# Design review: a minibinder against a galectin

The target is a galectin, or possibly one domain of it, from a family of carbohydrate-binding proteins. The site centers on strands near both ends of its chain, which pair with strands of an 88-residue minibinder.

Target: MASQWIFQKINDKPTKLARPLVAGSSIFFTSTSFDPKPDPSAAIDNSSFNLEDEKNVLLHISTRRGKGEIVLDTKRGDTWDNKLQKIDLKDISTGSDLVIRVTVTAKSYDISFNNSPKIYTFDKRIEANATAVSYGLNKGQRAVYSNPVVIQVFDNGTAAGPPTVSVE

Starting binder: SKEYELRPIPTDEDGTKFRATPLDADDLNEDNILIVHLFVENGKLRVEVEKNGKIDEYEVVDKSVDHETNDDGNTIFSFSHMRLRKLR

Structure prediction before any mutation:
């Protein structure tokens, strides 16, 4: 079972996935830094990860330091639903790095952070599979996460253990 | 051959880097940590392995790593287990 590795830079063009994220797939966003401290000069102060198809943002994960929350939403074409699902940022384990795991089910994106057993369920609003991933930062703001972030994609079934290498 | 677990690490260089830690507990020490660097140069997959500050080139064996570079120069590497052999 092969996994895909993507190194996504801030505000770069979305990276097309090798295959659509169908139910049973999972995707991990790994950041080697996590700075939850708000910038008082910015009302929202956000960094975001997005699962996209050619027209939509199927899942938008926006870490908003200025509001102390992570918000989830969907964008249809050029229009945000503005039906925010919120996760309190203080409920996320603190540390110097962060892993966001997204598991795709038939009906939802199931989101977890680090090694926490807490699962946040975001019901699918658009019946489509993500074909690309992106990493966004609002102009003039300080990133919450490392640049680039490491993205690992697992197709089919349970996520595999860490990758390995044999050296002859 | 020696077996290692890979953990991705960030890099400003092209491609992707991993810290490789020996799977055998008897080999766990700082001198046995590797840095594995996968990158594409002129459409060809290149692999460099650093051990104790010395960098050597390796080749991927058995086509154990696939890669795809998109129009923006971003490369996707696909594998779960790599096999590497040192070039001479």
């Amino acid at each position: 079972m092969a996994s895909q590795w993507i190194f996504q830079k801030i505000n770069d063009k979305p990276t097309k996935l090798a295959r659509p994220l169908v139910a049973g797939s999972s995707i991990f966003f790994t950041s080697t830094s996590f700075d939850p401290k708000p910038d008082p000069s910015a009302a929202i102060d956000n960094s975001s990860f997005n699962l996209e198809d050619e027209k939509n943002v199927l899942l938008h994960i926006s870490t908003r330091r200025g509001k102390g929350e992570i918000v989830l939403d969907t964008k249809r074409g050029d229009t945000w639903d503005n039906k925010l699902q919120k996760i309190d940022l203080k409920d996320i384990s603190t540390g110097s790095d962060l892993v966001i795991r997204v598991t795709v089910t038939a009906k939802s994106y199931d989101i977890s952070f680090n090694n926490s057993p807490k699962i946040y369920t975001f019901d699918k609003r658009i019946e489509a599979n993500a074909t690309a991933v992106s990493y966004g930062l609002n102009k003039g703001q300080r990133a919450v996460y490392s640049n680039p972030v490491v993205i690992q994609v697992f197709d089919n079934g349970t996520a595999a253990g860490p990758p390995t290498v044999s050296v002859e | 051959s020696k077996e290692y677990e890979l953990r991705p690490i960030p890099t400003d260089e092209d491609g992707t880097k991993f810290r490789a830690t020996p799977l055998d507990a008897d080999d766990l020490n700082e001198d046995n940590i590797l840095i594995v660097h996968l990158f594409v140069e002129n459409g060809k997959l290149r692999v460099e392995v650093e051990k104790n500050g010395k960098i050597d080139e390796y080749e991927v064996v058995d086509k154990s790593v696939d890669h795809e570079t998109n129009d923006d120069g971003n490369t996707i590497f696909s594998f779960s287990h790599m096999r590497l052999r040192k070039l001479r």

All structures are predicted, and each effect comes from comparing modeled interfaces, not from measurement. Every design mutates the template, meaning the best binder so far.

Initially, binder strands 1 and 8 form backbone hydrogen bonds with the target's P163–E168 stretch, while strand 7 pairs with target S3 and W5.

## S78D

Predicted affinity with S78D is compromised. Binder S78, in strand 7, only grazes target S3 and Q4, yet aspartate leaves the complex without a reliable placement. Its low strand propensity may be responsible, since such light contacts explain little.

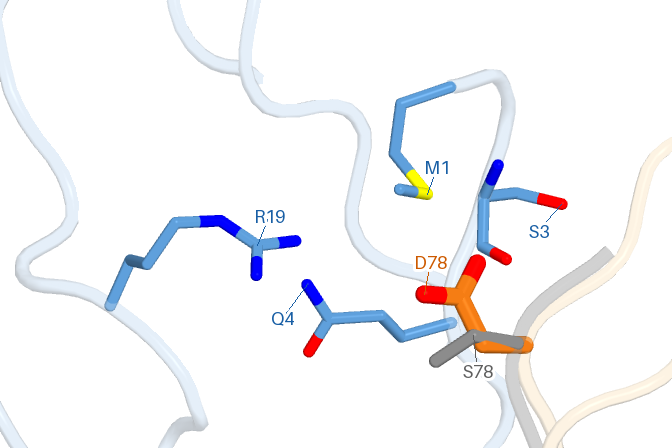
S78D near target S3 and Q4, with the old side chain gray, the new one orange and target residues blue. Each close-up shows one of several predicted models, with close polar atoms joined by dashes; the text counts only contacts that most of the models share.

## N70L

The model suggests that N70L loosens binding. The asparagine, in binder strand 6, just brushes target T15. With hydrophobic leucine there, no dependable complex emerges, and the contacts do not show why.

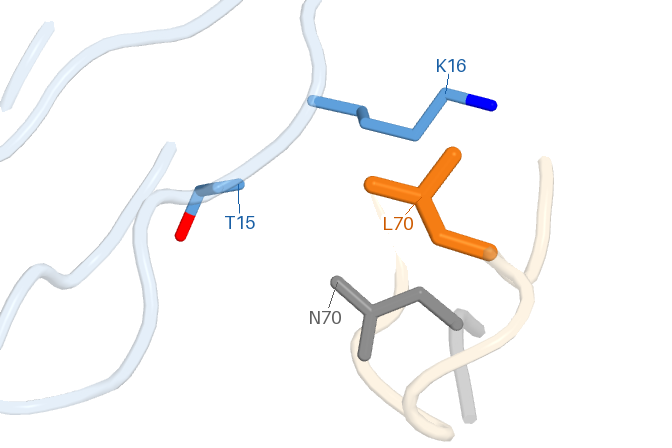
N70L beside target T15 and K16.

## S1D and S80D

With S1D and S80D, binding would probably be about the same. Binder D1 adds contact with target V167 but puts a negative charge near target E168. In a binder loop, D80 trades serine's hydrogen bond to the target M1 backbone for bonds to S3, keeping its backbone pairing with T164. Gains and costs may cancel, and the template stays.

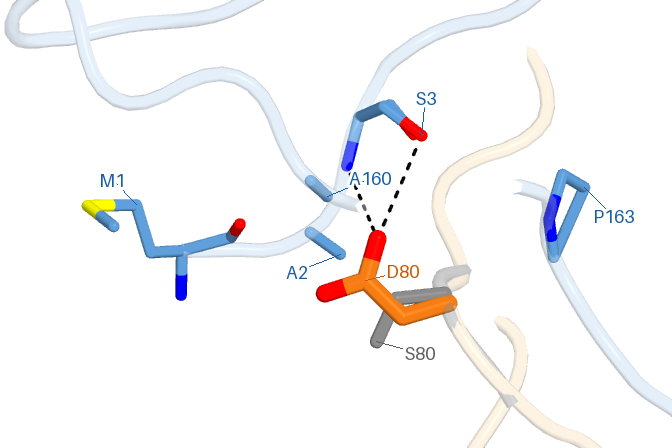
S80D with target M1, A2 and S3.

## M82W

Carrying M82W, the binder is expected to attach less firmly. M82, in strand 8, makes backbone bonds with target T164 and S166 and lies against V165. The tryptophan version cannot be placed with confidence, perhaps because a rigid ring fits poorly where flexible methionine sits.

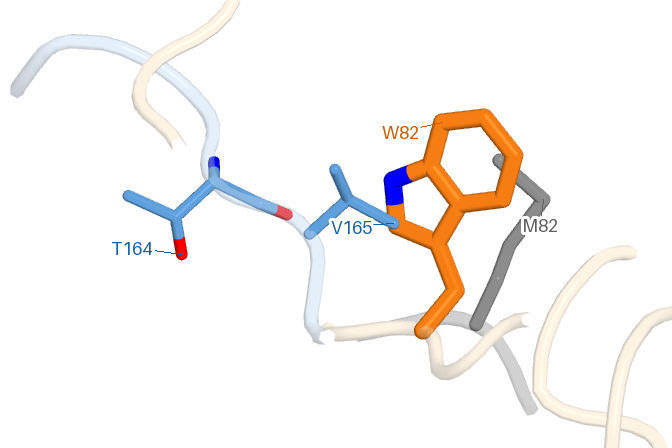
M82W next to target T164 and V165.

## T16V and L28A

Predicted affinity improves with T16V and L28A, and both enter the template. In binder strand 2, valine keeps threonine's contact with target F7 but replaces a hydroxyl with a methyl, plausibly a better partner for the ring. Loop position 28 has no consistent target contact before or after. Binder I76 also reaches target L17. This pair alone cannot apportion the credit.

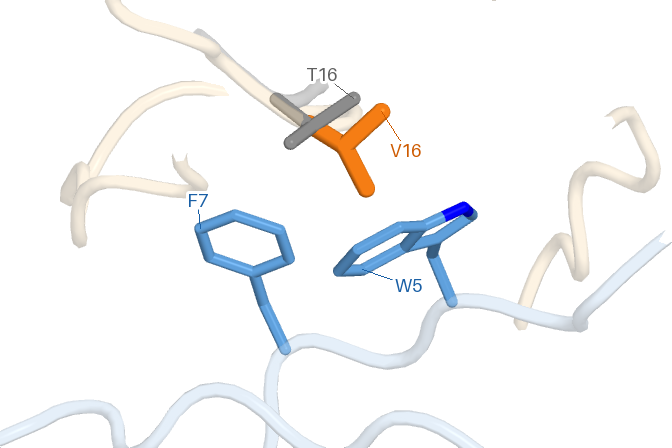
T16V beside target W5 and F7.

## F79Y

In the model, F79Y weakens binding. Like phenylalanine, the strand 7 tyrosine bonds to target S3 through its backbone and rests against W5 and P163. Elsewhere, binder T11 loses target F7, binder D72 its salt bridge to K13, and binder I76 its contact with L17. The added hydroxyl may suit this nonpolar spot poorly and nudge the binder.

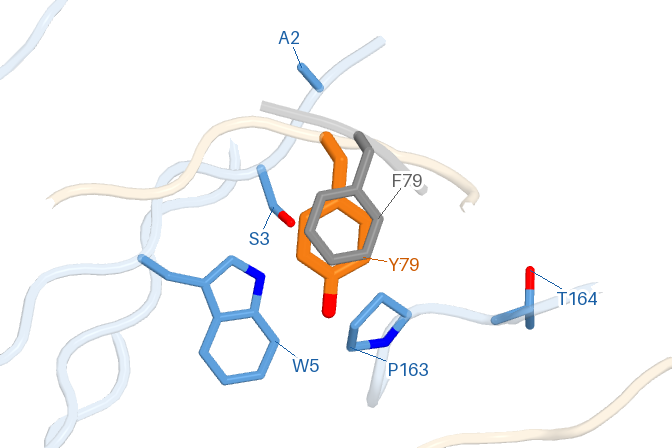
F79Y among target S3, W5 and P163.

## D12Q and I76G

Together, D12Q and I76G would probably compromise binding. Binder D12, in a loop, scarcely meets target K9, whereas I76 in strand 7 covers target Q4, I6 and L17. The variant has no trustworthy bound arrangement. Glycine removes hydrophobic surface and makes a strand more flexible, so it is the likelier cause, though neither mutation is isolated.

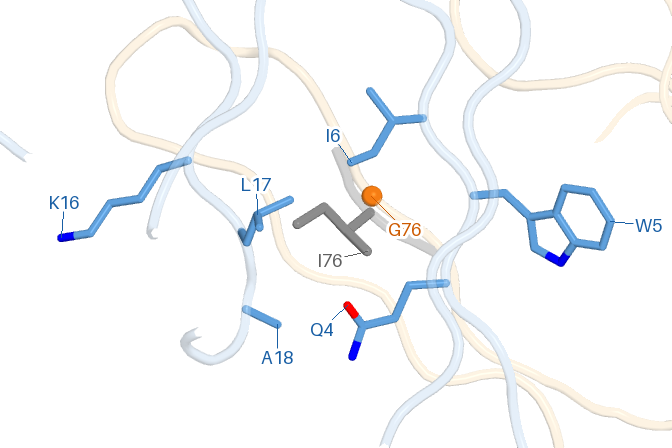
I76G overlaid on the template's pose, near target Q4, I6 and L17.

## N74E

With N74E, the binder should attach less firmly, according to the model. Binder N74, in strand 7, hydrogen-bonds to target T15, which the longer, charged glutamate only skims. A new salt bridge from binder D71 to target K16 apparently does not make up for that bond.

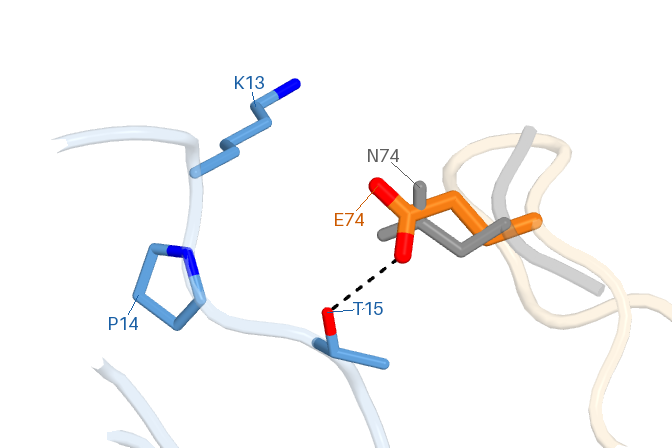
N74E near target K13, P14 and T15.

## L6I and F77D

Predicted affinity falls sharply with L6I and F77D, and no credible pose remains. In the template, L6 of strand 1 pairs with the target P163 backbone and lies along P163–V165, while F77 of strand 7 pairs with target W5. Isoleucine's branching or aspartate's charge could each disturb a paired strand, and their effects cannot be separated here.

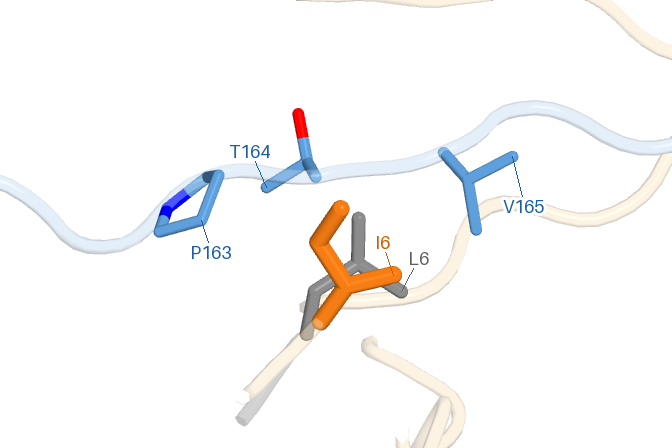
L6I overlaid on the template's pose, beside target P163, T164 and V165.

## F77A

The modeled complex indicates looser binding for F77A. Alanine touches target F7, but the backbone bond to W5 disappears. Binder D72 loses target K13 and approaches the like-charged target D12, while binder N74 loses its bond to T15. The phenylalanine ring may help hold strand 7 in position.

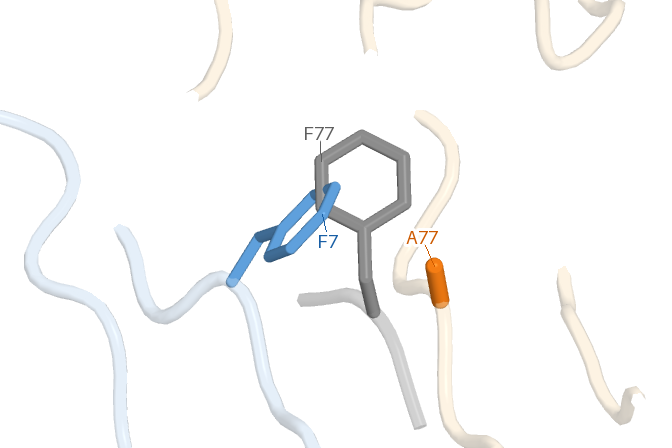
F77A near target F7, with the old binder overlaid on the new pose.

## V16T

Restoring threonine through V16T would probably impair binding. Position 16 slips to marginal contact with target F7, and binder I76 loses target L17. Because A28 remains, this reversal isolates valine's benefit and supports the idea that F7 prefers a nonpolar neighbor.

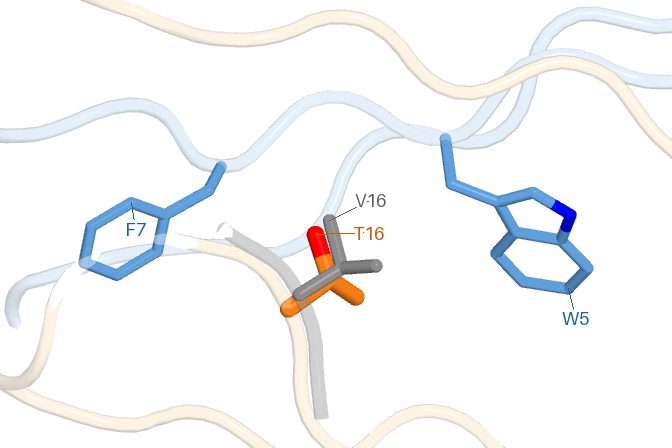
V16T beside target W5 and F7.

## E3D

Carrying E3D, the binder is predicted to attach about as firmly. The shorter acid in strand 1 keeps the hydrogen bond to target S166 while giving up broader contact with it, and binder I76 loses target L17. Either length seems adequate, and the template retains E3.

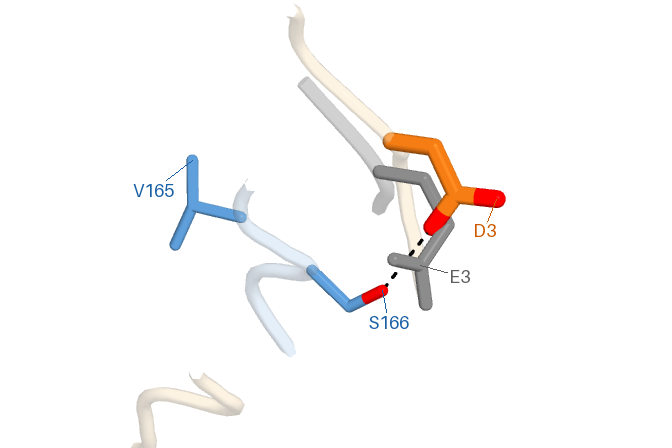
E3D with target V165 and S166.

## M82N

Computed affinity is reduced by M82N. Asparagine still touches target V165 and bonds to the backbone at T164 and S166. Binder R83 gains a salt bridge to target E168, but contacts with target F7, K13 and L17 are lost elsewhere. Given the tryptophan result too, this position seems to favor a slender, nonpolar side chain.

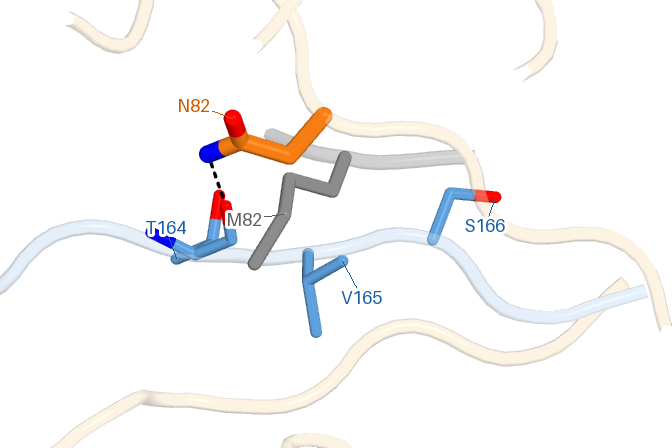
M82N along target T164, V165 and S166.

## R85F

Modeling suggests that R85F loosens binding. R85, in binder strand 8, lies against target E168, which phenylalanine hardly reaches. Removing a positive charge beside that acid is a plausible cause.

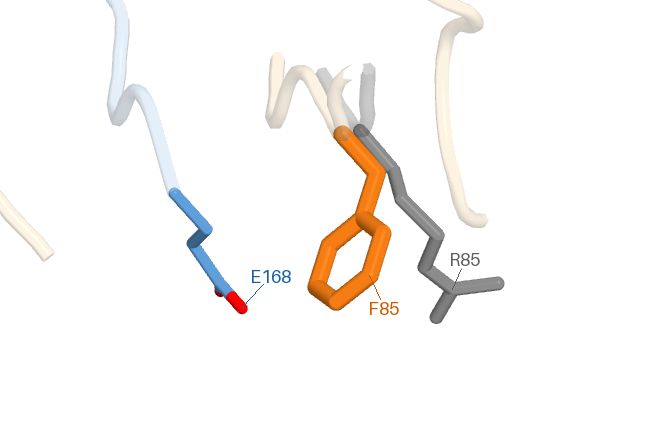
R85F next to target E168.

## F77L and M82R

With F77L and M82R, binding would likely suffer. Leucine preserves the backbone bond to target W5. Arginine bonds to the target backbone at T164 and S166 but no longer contacts V165. The binder settles differently, with its Y4 leaving target V165, its P8 leaving W5 and its T11 leaving F7. Either mutation could be responsible.

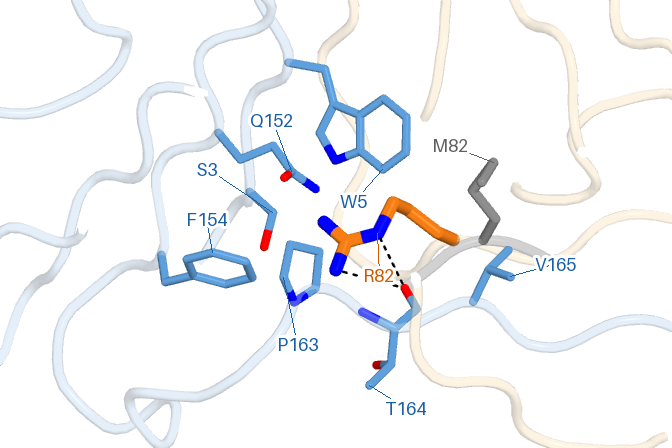
M82R near target P163, T164 and V165, with the old binder overlaid on the new pose.

## D12L

Carrying D12L, the binder is predicted to attach far more firmly, and the mutation joins the template. Where aspartate only grazes target K9, leucine nestles against K9, N147 and P148 and makes a backbone hydrogen bond to K9. Binder P8 gains target F7, although binder R7 loses a salt bridge to target D97. Leucine probably succeeds by covering the proline ring and the lysine's hydrocarbon stem.

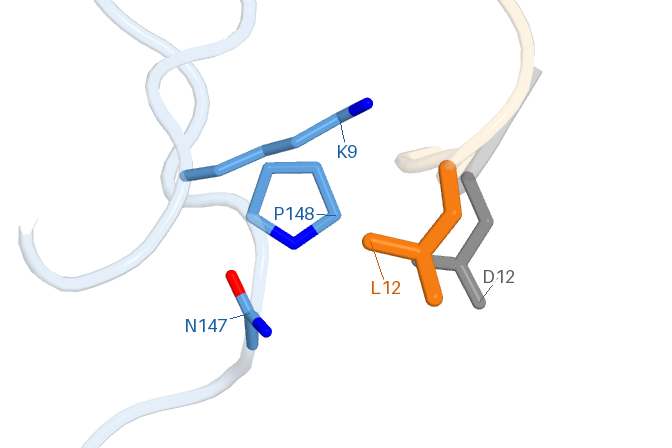
D12L with target K9, N147 and P148.

## The final design

The best design combines D12L, T16V and L28A. Its modeled interface is confident, and its predicted binding is far better than that of the starting binder.

Final binder: SKEYELRPIPTLEDGVKFRATPLDADDANEDNILIVHLFVENGKLRVEVEKNGKIDEYEVVDKSVDHETNDDGNTIFSFSHMRLRKLR

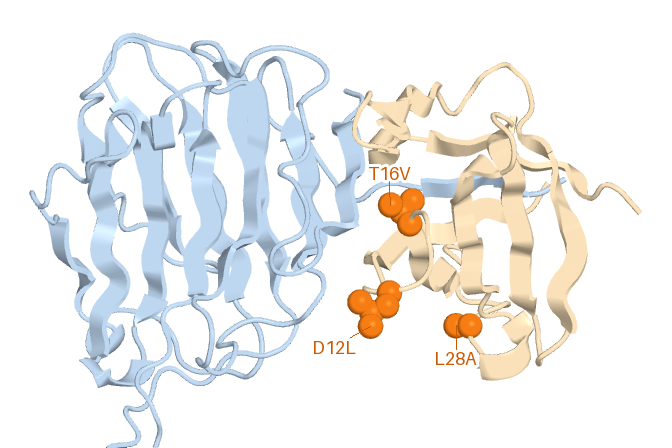
The final complex, with the target pale blue, the binder pale orange and side chains that differ from the start as orange spheres.

## What this target wants

The predictions favor preserving the strand pairing: binder K2, Y4, L6, M82 and L84 along target P163–E168, and binder F77 and F79 along target S3–W5.

Around that framework, they favor nonpolar side chains: leucine at binder position 12 against target K9 and P148, valine at 16 against W5 and F7, phenylalanine at 77 and 79, and methionine at 82 against V165. Binder I76, which covers target I6 and L17, also looks worth keeping, though it is never mutated alone.

The favored polar residues are binder N74 for target T15, R85 for target E168, and either acid at binder position 3 for target S166.

The models argue against a hydroxyl at binder position 16 or 79, alanine at 77, and bulky or polar replacements at 82. Light contact does not make a position safe to change, as S78D and N70L both lower predicted binding.